# Designing a minibinder against an HPr family phosphocarrier protein

How does a small protein hold a surface where greasy side chains lie close to charged ones? That is the problem posed by this HPr family phosphocarrier protein from Victivallis, whose helices present methionine, leucine and alanine, with arginines in neighbouring loops. A binder must cover the nonpolar atoms without stranding charges away from water.

The target sequence: MMAEELVKKIVTVSNVRGLHARPAAELSKLASGFQAEVTLEREDQQESPADCRSIMGLLMMAAGKNTRLRLCAVGPDAEEAARQICAYFESGFGENE

The starting binder, 84 residues long: RKAIDAKLTTIVNGVEYIVTYKSDEQGSEDLQVDRIDGSGERTVFRFVVVVEDGTATVLEATEIDDAIADEIDAALAAMVAALQ

Predicted complex (target, then binder):
Amino acid sequence: MMAEELVKKIVTVSNVRGLHARPAAELSKLASGFQAEVTLEREDQQESPADCRSIMGLLMMAAGKNTRLRLCAVGPDAEEAARQICAYFESGFGENE
Amino acid sequence: RKAIDAKLTTIVNGVEYIVTYKSDEQGSEDLQVDRIDGSGERTVFRFVVVVEDGTATVLEATEIDDAIADEIDAALAAMVAALQ
């Protein structure tokens, strides 16, 4: 039996174009490499968190530059999943210009 | 969670985009964007997530070239607005 991990972080969208189709597809692909379930939720909204594997769910958040998101990762590899996903946010989705 | 089956067509920079979005009650998604240029040539971008027993697997995620990323974003924004 592997212990489940629970990780909660705040990530911020830092690129000019925000969480648009390209980074949403990349996030979905990145998240699918982990067993952990990773969700994102806008800090300024209390509705439904988006599953990082759901491309339309990510797009419907309409998370533009400077949007703060609550990340929650649960699973046997949640710490690594959160680390890699947080790093992707910190890189500005590779679009820091 | 409700199943969705939606399709729309939009024009971005004179190029026709057809966006098809299907989802089921388990959360599986099939999002397809067809780009049809002025000569009628069709390019397909598809994103498929299958949910089975609560587990999501990404089966397809087409790369989006930087050259058309803004156009794809505009087409997808139209679908997002239609689903609101």

None of these binders has been made or assayed, so all structures and outcomes are computed. Each mutant alters the best design so far and is compared with it.

1. What does D66->Q do in a binder loop? The mutant ranks far lower. Aspartate only grazes target R22, and glutamine grazes R17 and R22. The contacts explain little, though a negative charge near these arginines may help even at a distance.

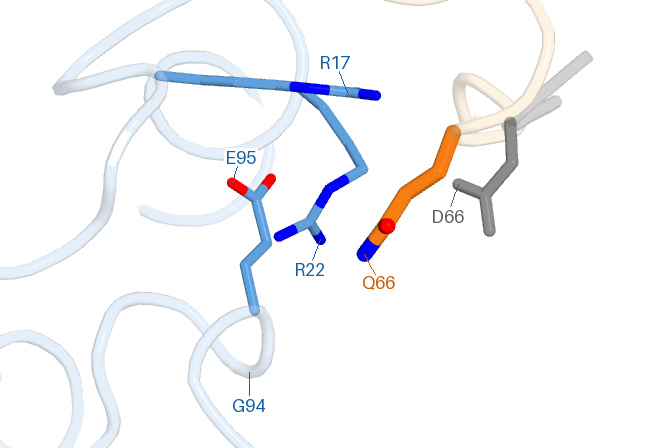
D66->Q near target R17 and R22, with the old side chain gray, the new one orange and target residues blue. Each close-up shows one of several predicted models, with close polar atoms joined by dashes; the text counts only contacts that most of the models share.

2. What follows from I72->N in the binder's helix? Predicted affinity is much lower. Isoleucine only brushes target A21, yet with asparagine the binder has no reliable placement. Perhaps the nonpolar side chain supports the binder's own fold.

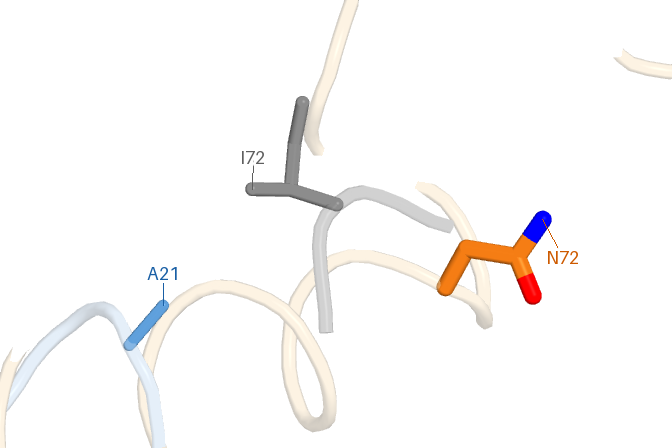
I72->N near target A21, with the mutant laid onto the earlier pose.

3. How do Y21->F, L31->R and Q84->I fare together? They are predicted to destabilize the complex greatly. Binder strand residues Y21 and L31 lie against target M56, and Q84 skims target M60, but the mutant's pose is uncertain. A charge beside methionine is a plausible culprit, though it is not isolated.

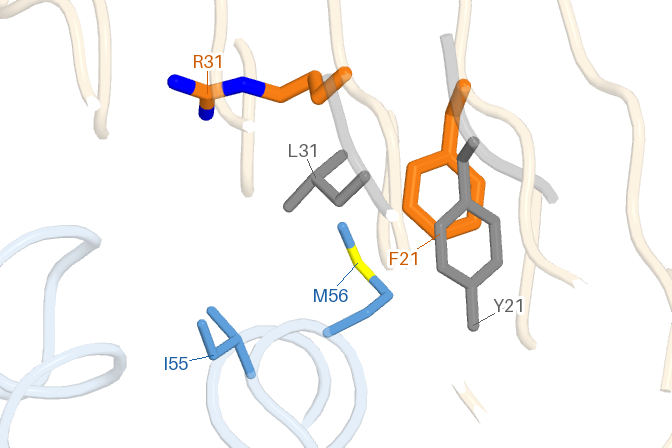
Y21->F and L31->R beside target I55 and M56.

4. What about D73->E, one carbon longer, in the helix? It ranks higher and becomes the best design so far. Glutamate gives up the salt bridge to target R17 and the hydrogen bond to H20, but still touches H20, keeps the bond to A21's backbone and now rests on A21. Binder L31 and F45 gain contact with target I55, and F47 with S28, so better packing may outweigh the polar losses.

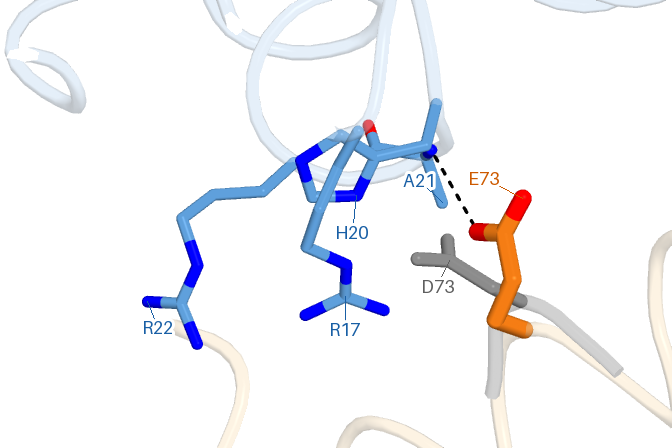
D73->E among target R17, H20, A21 and R22.

5. Does R1->S matter, at the very start of the chain? It is predicted to diminish binding sharply. Arginine forms a salt bridge with target D51, whereas serine holds no steady contact, and binder F45 and F47 lose packing too. That bridge may anchor one edge of the interface.

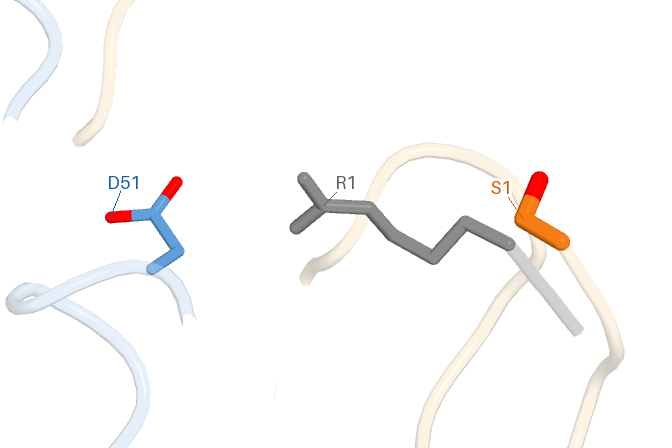
R1->S near target D51.

6. What comes of A56->E, D70->N and L76->M? This mutant ranks much lower. On the strand, E56 adds a hydrogen bond to target S32, and in the helix M76 settles against target A21. However, neutral N70 loses the salt bridge to target R17, and binder G54 loses its backbone bond to target R53. The blame cannot be divided.

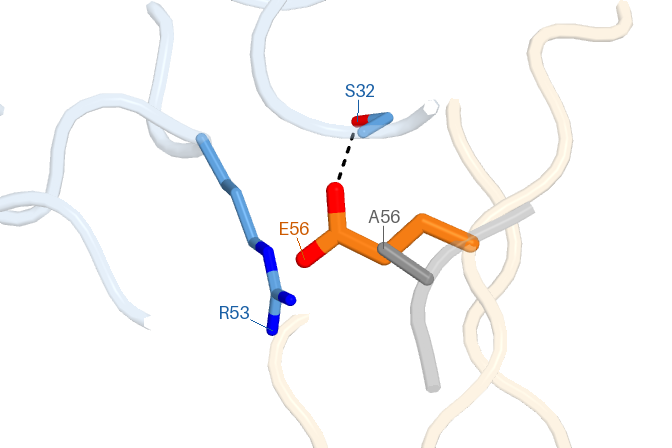
A56->E beside target S32 and R53.

7. What happens with A61->F on the binder's last strand? It is predicted to boost binding and is carried forward. Alanine reaches only target K29, while the ring spans A25, E26 and K29, although binder F47 loses its K29 contact. Even charged residues have nonpolar stems, which the ring probably helps to cover.

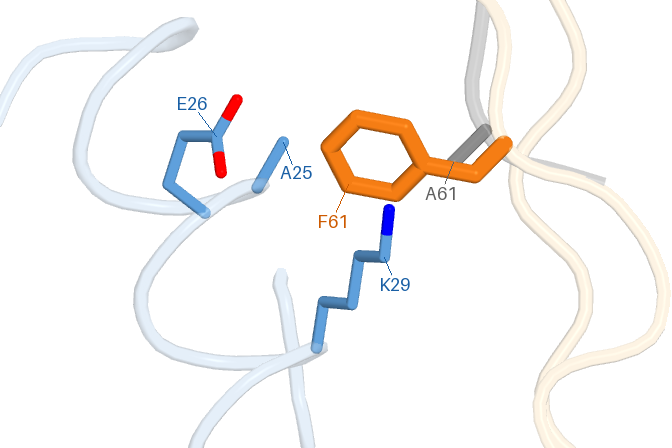
A61->F beside target A25, E26 and K29.

8. And D70->Q with L83->T and Q84->M? Predicted affinity falls steeply, and no dependable pose emerges. The mutations remove the charge that pairs with target R17, shorten the leucine on target M56 and replace a glutamine skimming M60. Either of the first two could be costly.

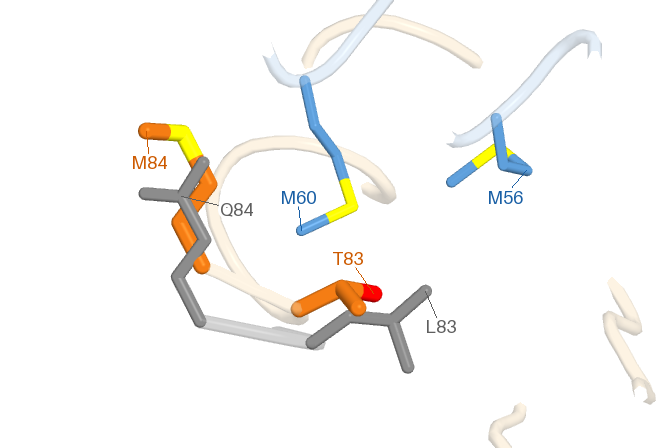
L83->T and Q84->M near target M56 and M60.

9. How does the strand take A56->L? The mutant ranks far lower. Alanine fits against target S32 and R53; leucine keeps only S32. Binder G54 loses its backbone bond to R53, as it did in the mutant containing E56, which suggests that long side chains crowd this spot.

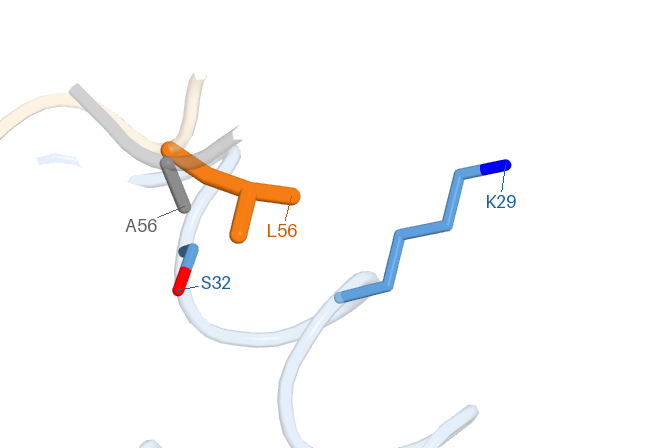
A56->L near target K29 and S32, with the old binder laid onto the new pose.

10. What does a ring do in L31->F? It is predicted to destabilize the complex considerably. Both side chains meet target I55 and M56, but the pose shifts, and the binder loses its links from R1 to D51, F47 to A25 and G54 to R53. The ring seems to fit only by displacing the binder.

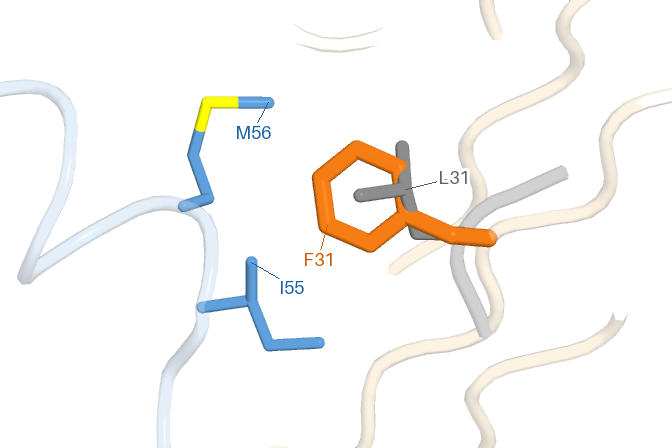
L31->F against target I55 and M56.

11. Where do L31->T, V49->A and D66->A lead? To a much lower rank and an unresolved pose. All three shrink side chains: L31 lies on target I55 and M56, while V49 grazes target S28, S32 and R53, and D66 grazes R22. Lost nonpolar cover and lost charge may both contribute.

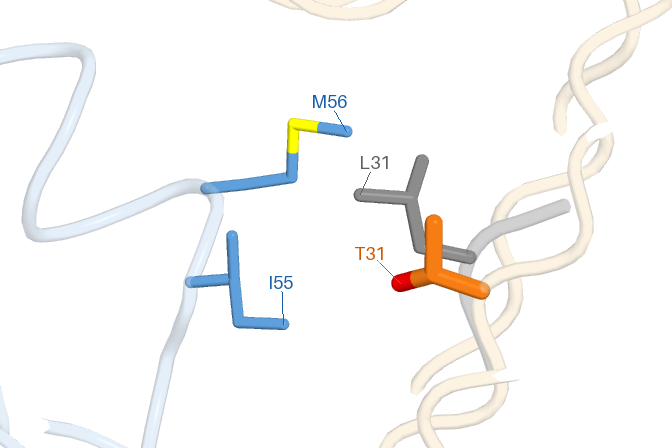
L31->T beside target I55 and M56.

12. What of L83->R alone, at the helix end? It is predicted to diminish binding severely. Leucine rests on target M56, and with arginine the binder cannot be placed with confidence. Methionine offers a charge no partner, so this position likely needs a nonpolar side chain.

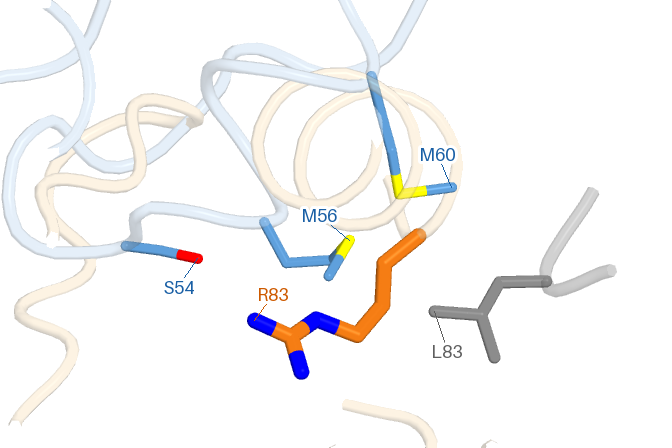
L83->R near target S54, M56 and M60, with the mutant laid onto the earlier pose.

13. How does M79->I compare, a turn earlier in the helix? It ranks about the same and is not kept. Isoleucine only brushes target M56, which methionine presses against, and binder L31 also loses M56. New contact between binder L83 and target M60 may compensate.

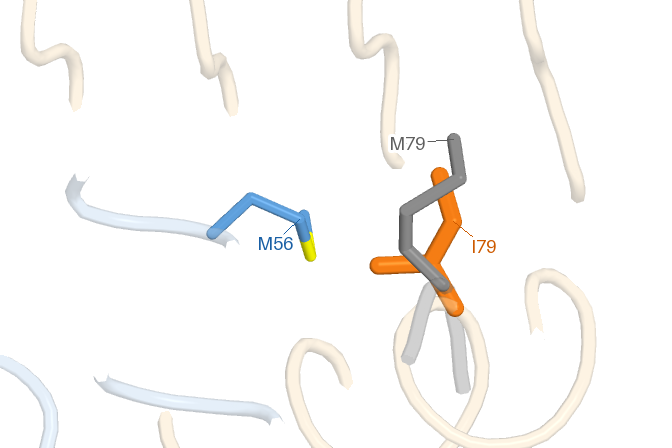
M79->I beside target M56.

14. What does R1->W bring to the chain's start? Predicted affinity is far lower. The salt bridge to target D51 disappears, and in a different pose tryptophan lies on target H20 and R22, with a backbone hydrogen bond to R17. Like serine, it cannot supply the positive charge that apparently helps orient the binder.

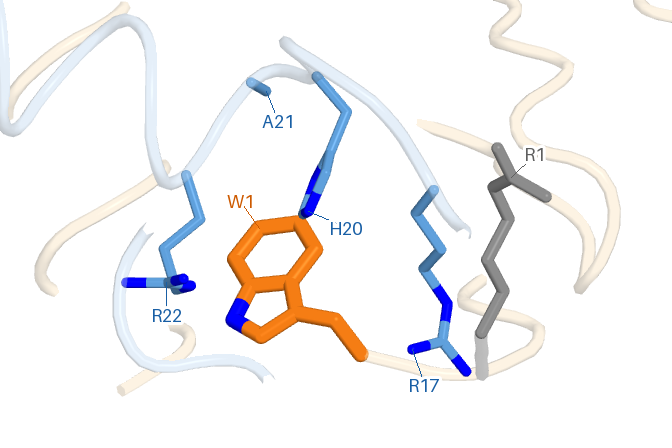
R1->W near target R17, H20, A21 and R22, with the old binder laid onto the new pose.

15. What results from K7->E, A69->E and the reversal E73->D? They are predicted to stabilize the complex, and all are carried forward. Strand position 7 has no steady target contact either way. In the helix, where A69 had none, E69 forms salt bridges with target R17 and R22 and lies against H20 and R22, despite the like charge of target E95 nearby. D73 regains its hydrogen bond to H20, and binder R1 adds a bridge to target E37. E69 is an appealing explanation, but it is never tried alone.

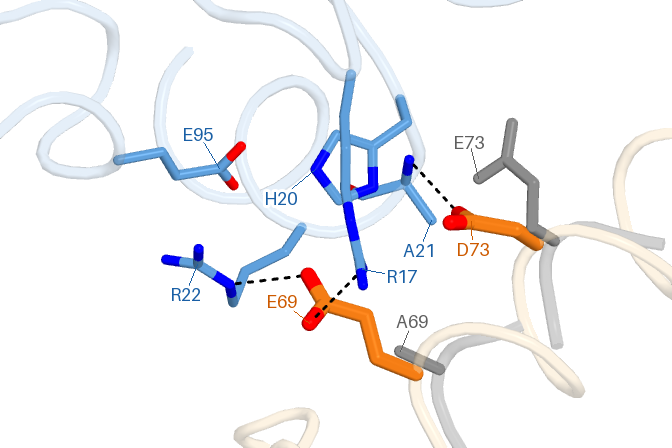
E73->D and A69->E among target R17, H20, A21, R22 and E95.

16. How about E69->Y, L76->M and M79->W? The mutant ranks far lower. Tyrosine still covers target H20 and R22 and bonds to R22's backbone, but both salt bridges vanish. M76 adds target A21 to its L59 contact, and W79 stays on M56. Lost charge pairing may be responsible, though added bulk could be too.

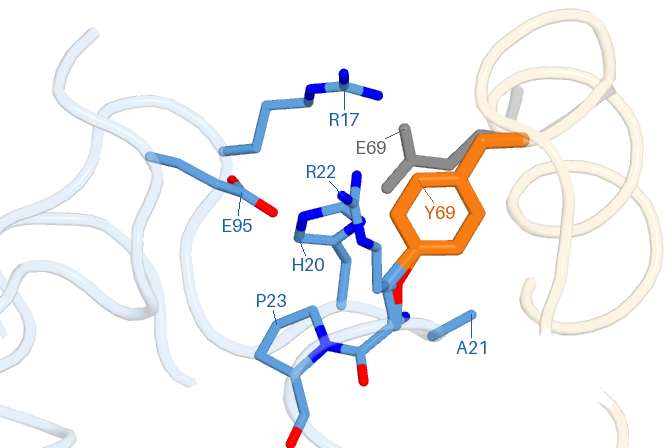
E69->Y among target R17, H20, R22 and E95.

17. What is the effect of I64->K in a loop? Predicted affinity is essentially unchanged, and the mutation is dropped. Isoleucine touches target A21, while lysine has no lasting contact. Binder F45 picks up A21 and I55, possibly making up the difference.

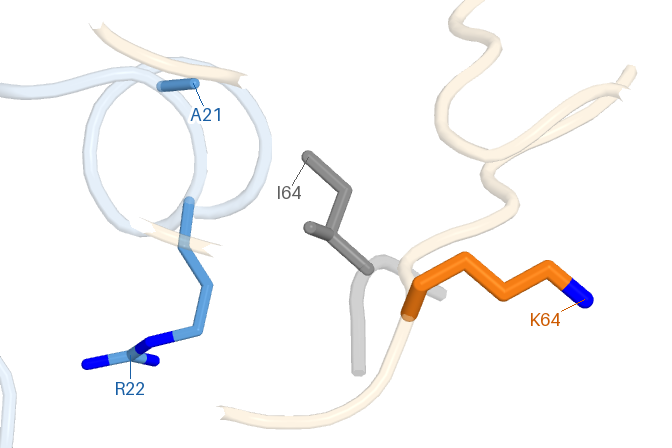
I64->K near target A21 and R22.

18. Does T55->N on the last strand change anything? The rank stays about level, so threonine remains. Its hydrogen bond to target Q35 is lost and asparagine makes no steady replacement, suggesting that the bond is worth little.

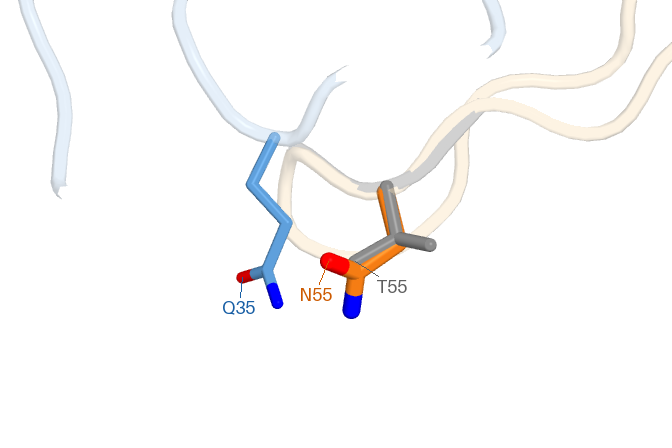
T55->N near target Q35.

19. What do the strand mutations E29->K, A56->T and V58->L add up to? They rank about the same and are not adopted. Binder position 29 trades hydrogen bonds to target S54 and the I55 and M56 backbone for a salt bridge to D51. T56 adds a hydrogen bond to target R53, while L58 only skims target K29 and S32, having loosened valine's contact with K29. Gains and losses may cancel.

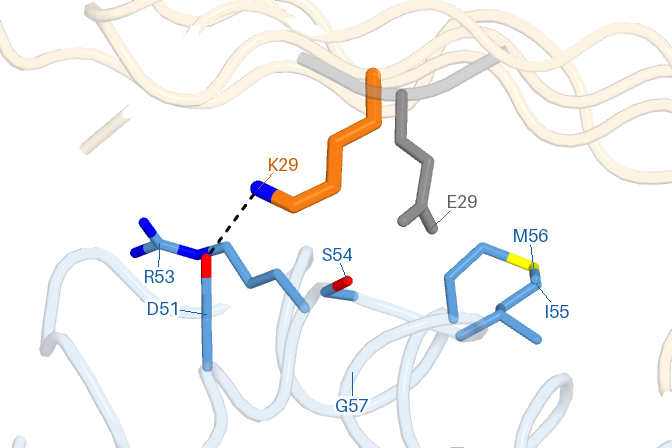
E29->K near target D51, R53, S54, I55 and M56.

The best design overall is mutant 15, which differs from the start by K7->E, A61->F and A69->E. It ranks far higher than the start, and its interface is predicted with confidence.

Its sequence: RKAIDAELTTIVNGVEYIVTYKSDEQGSEDLQVDRIDGSGERTVFRFVVVVEDGTATVLEFTEIDDAIEDEIDAALAAMVAALQ

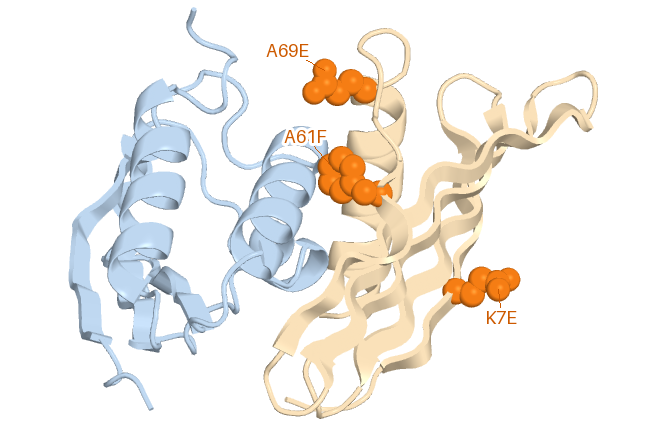
The final complex, with the target pale blue, the binder pale orange and side chains that differ from the start as orange spheres.

So what does this target want? The predictions favor nonpolar cover for its I55, M56, L59 and M60, supplied by binder Y21, L31, F47, L76, M79, V80 and L83, with leucine preferred at 31 and 83. They favor a ring at binder position 61, across target A25, E26 and K29, and a small residue at 56.

Around that packing, they favor complementary charges: binder R1 facing target D51 and E37, and acidic residues at 66, 69, 70 and 73 near target R17, H20 and R22. Binder positions 55 and 64 look more forgiving. The predictions argue against neutralizing those charges, placing arginine beside target M56, adding much bulk at binder 31 or 56, or making binder I72 polar.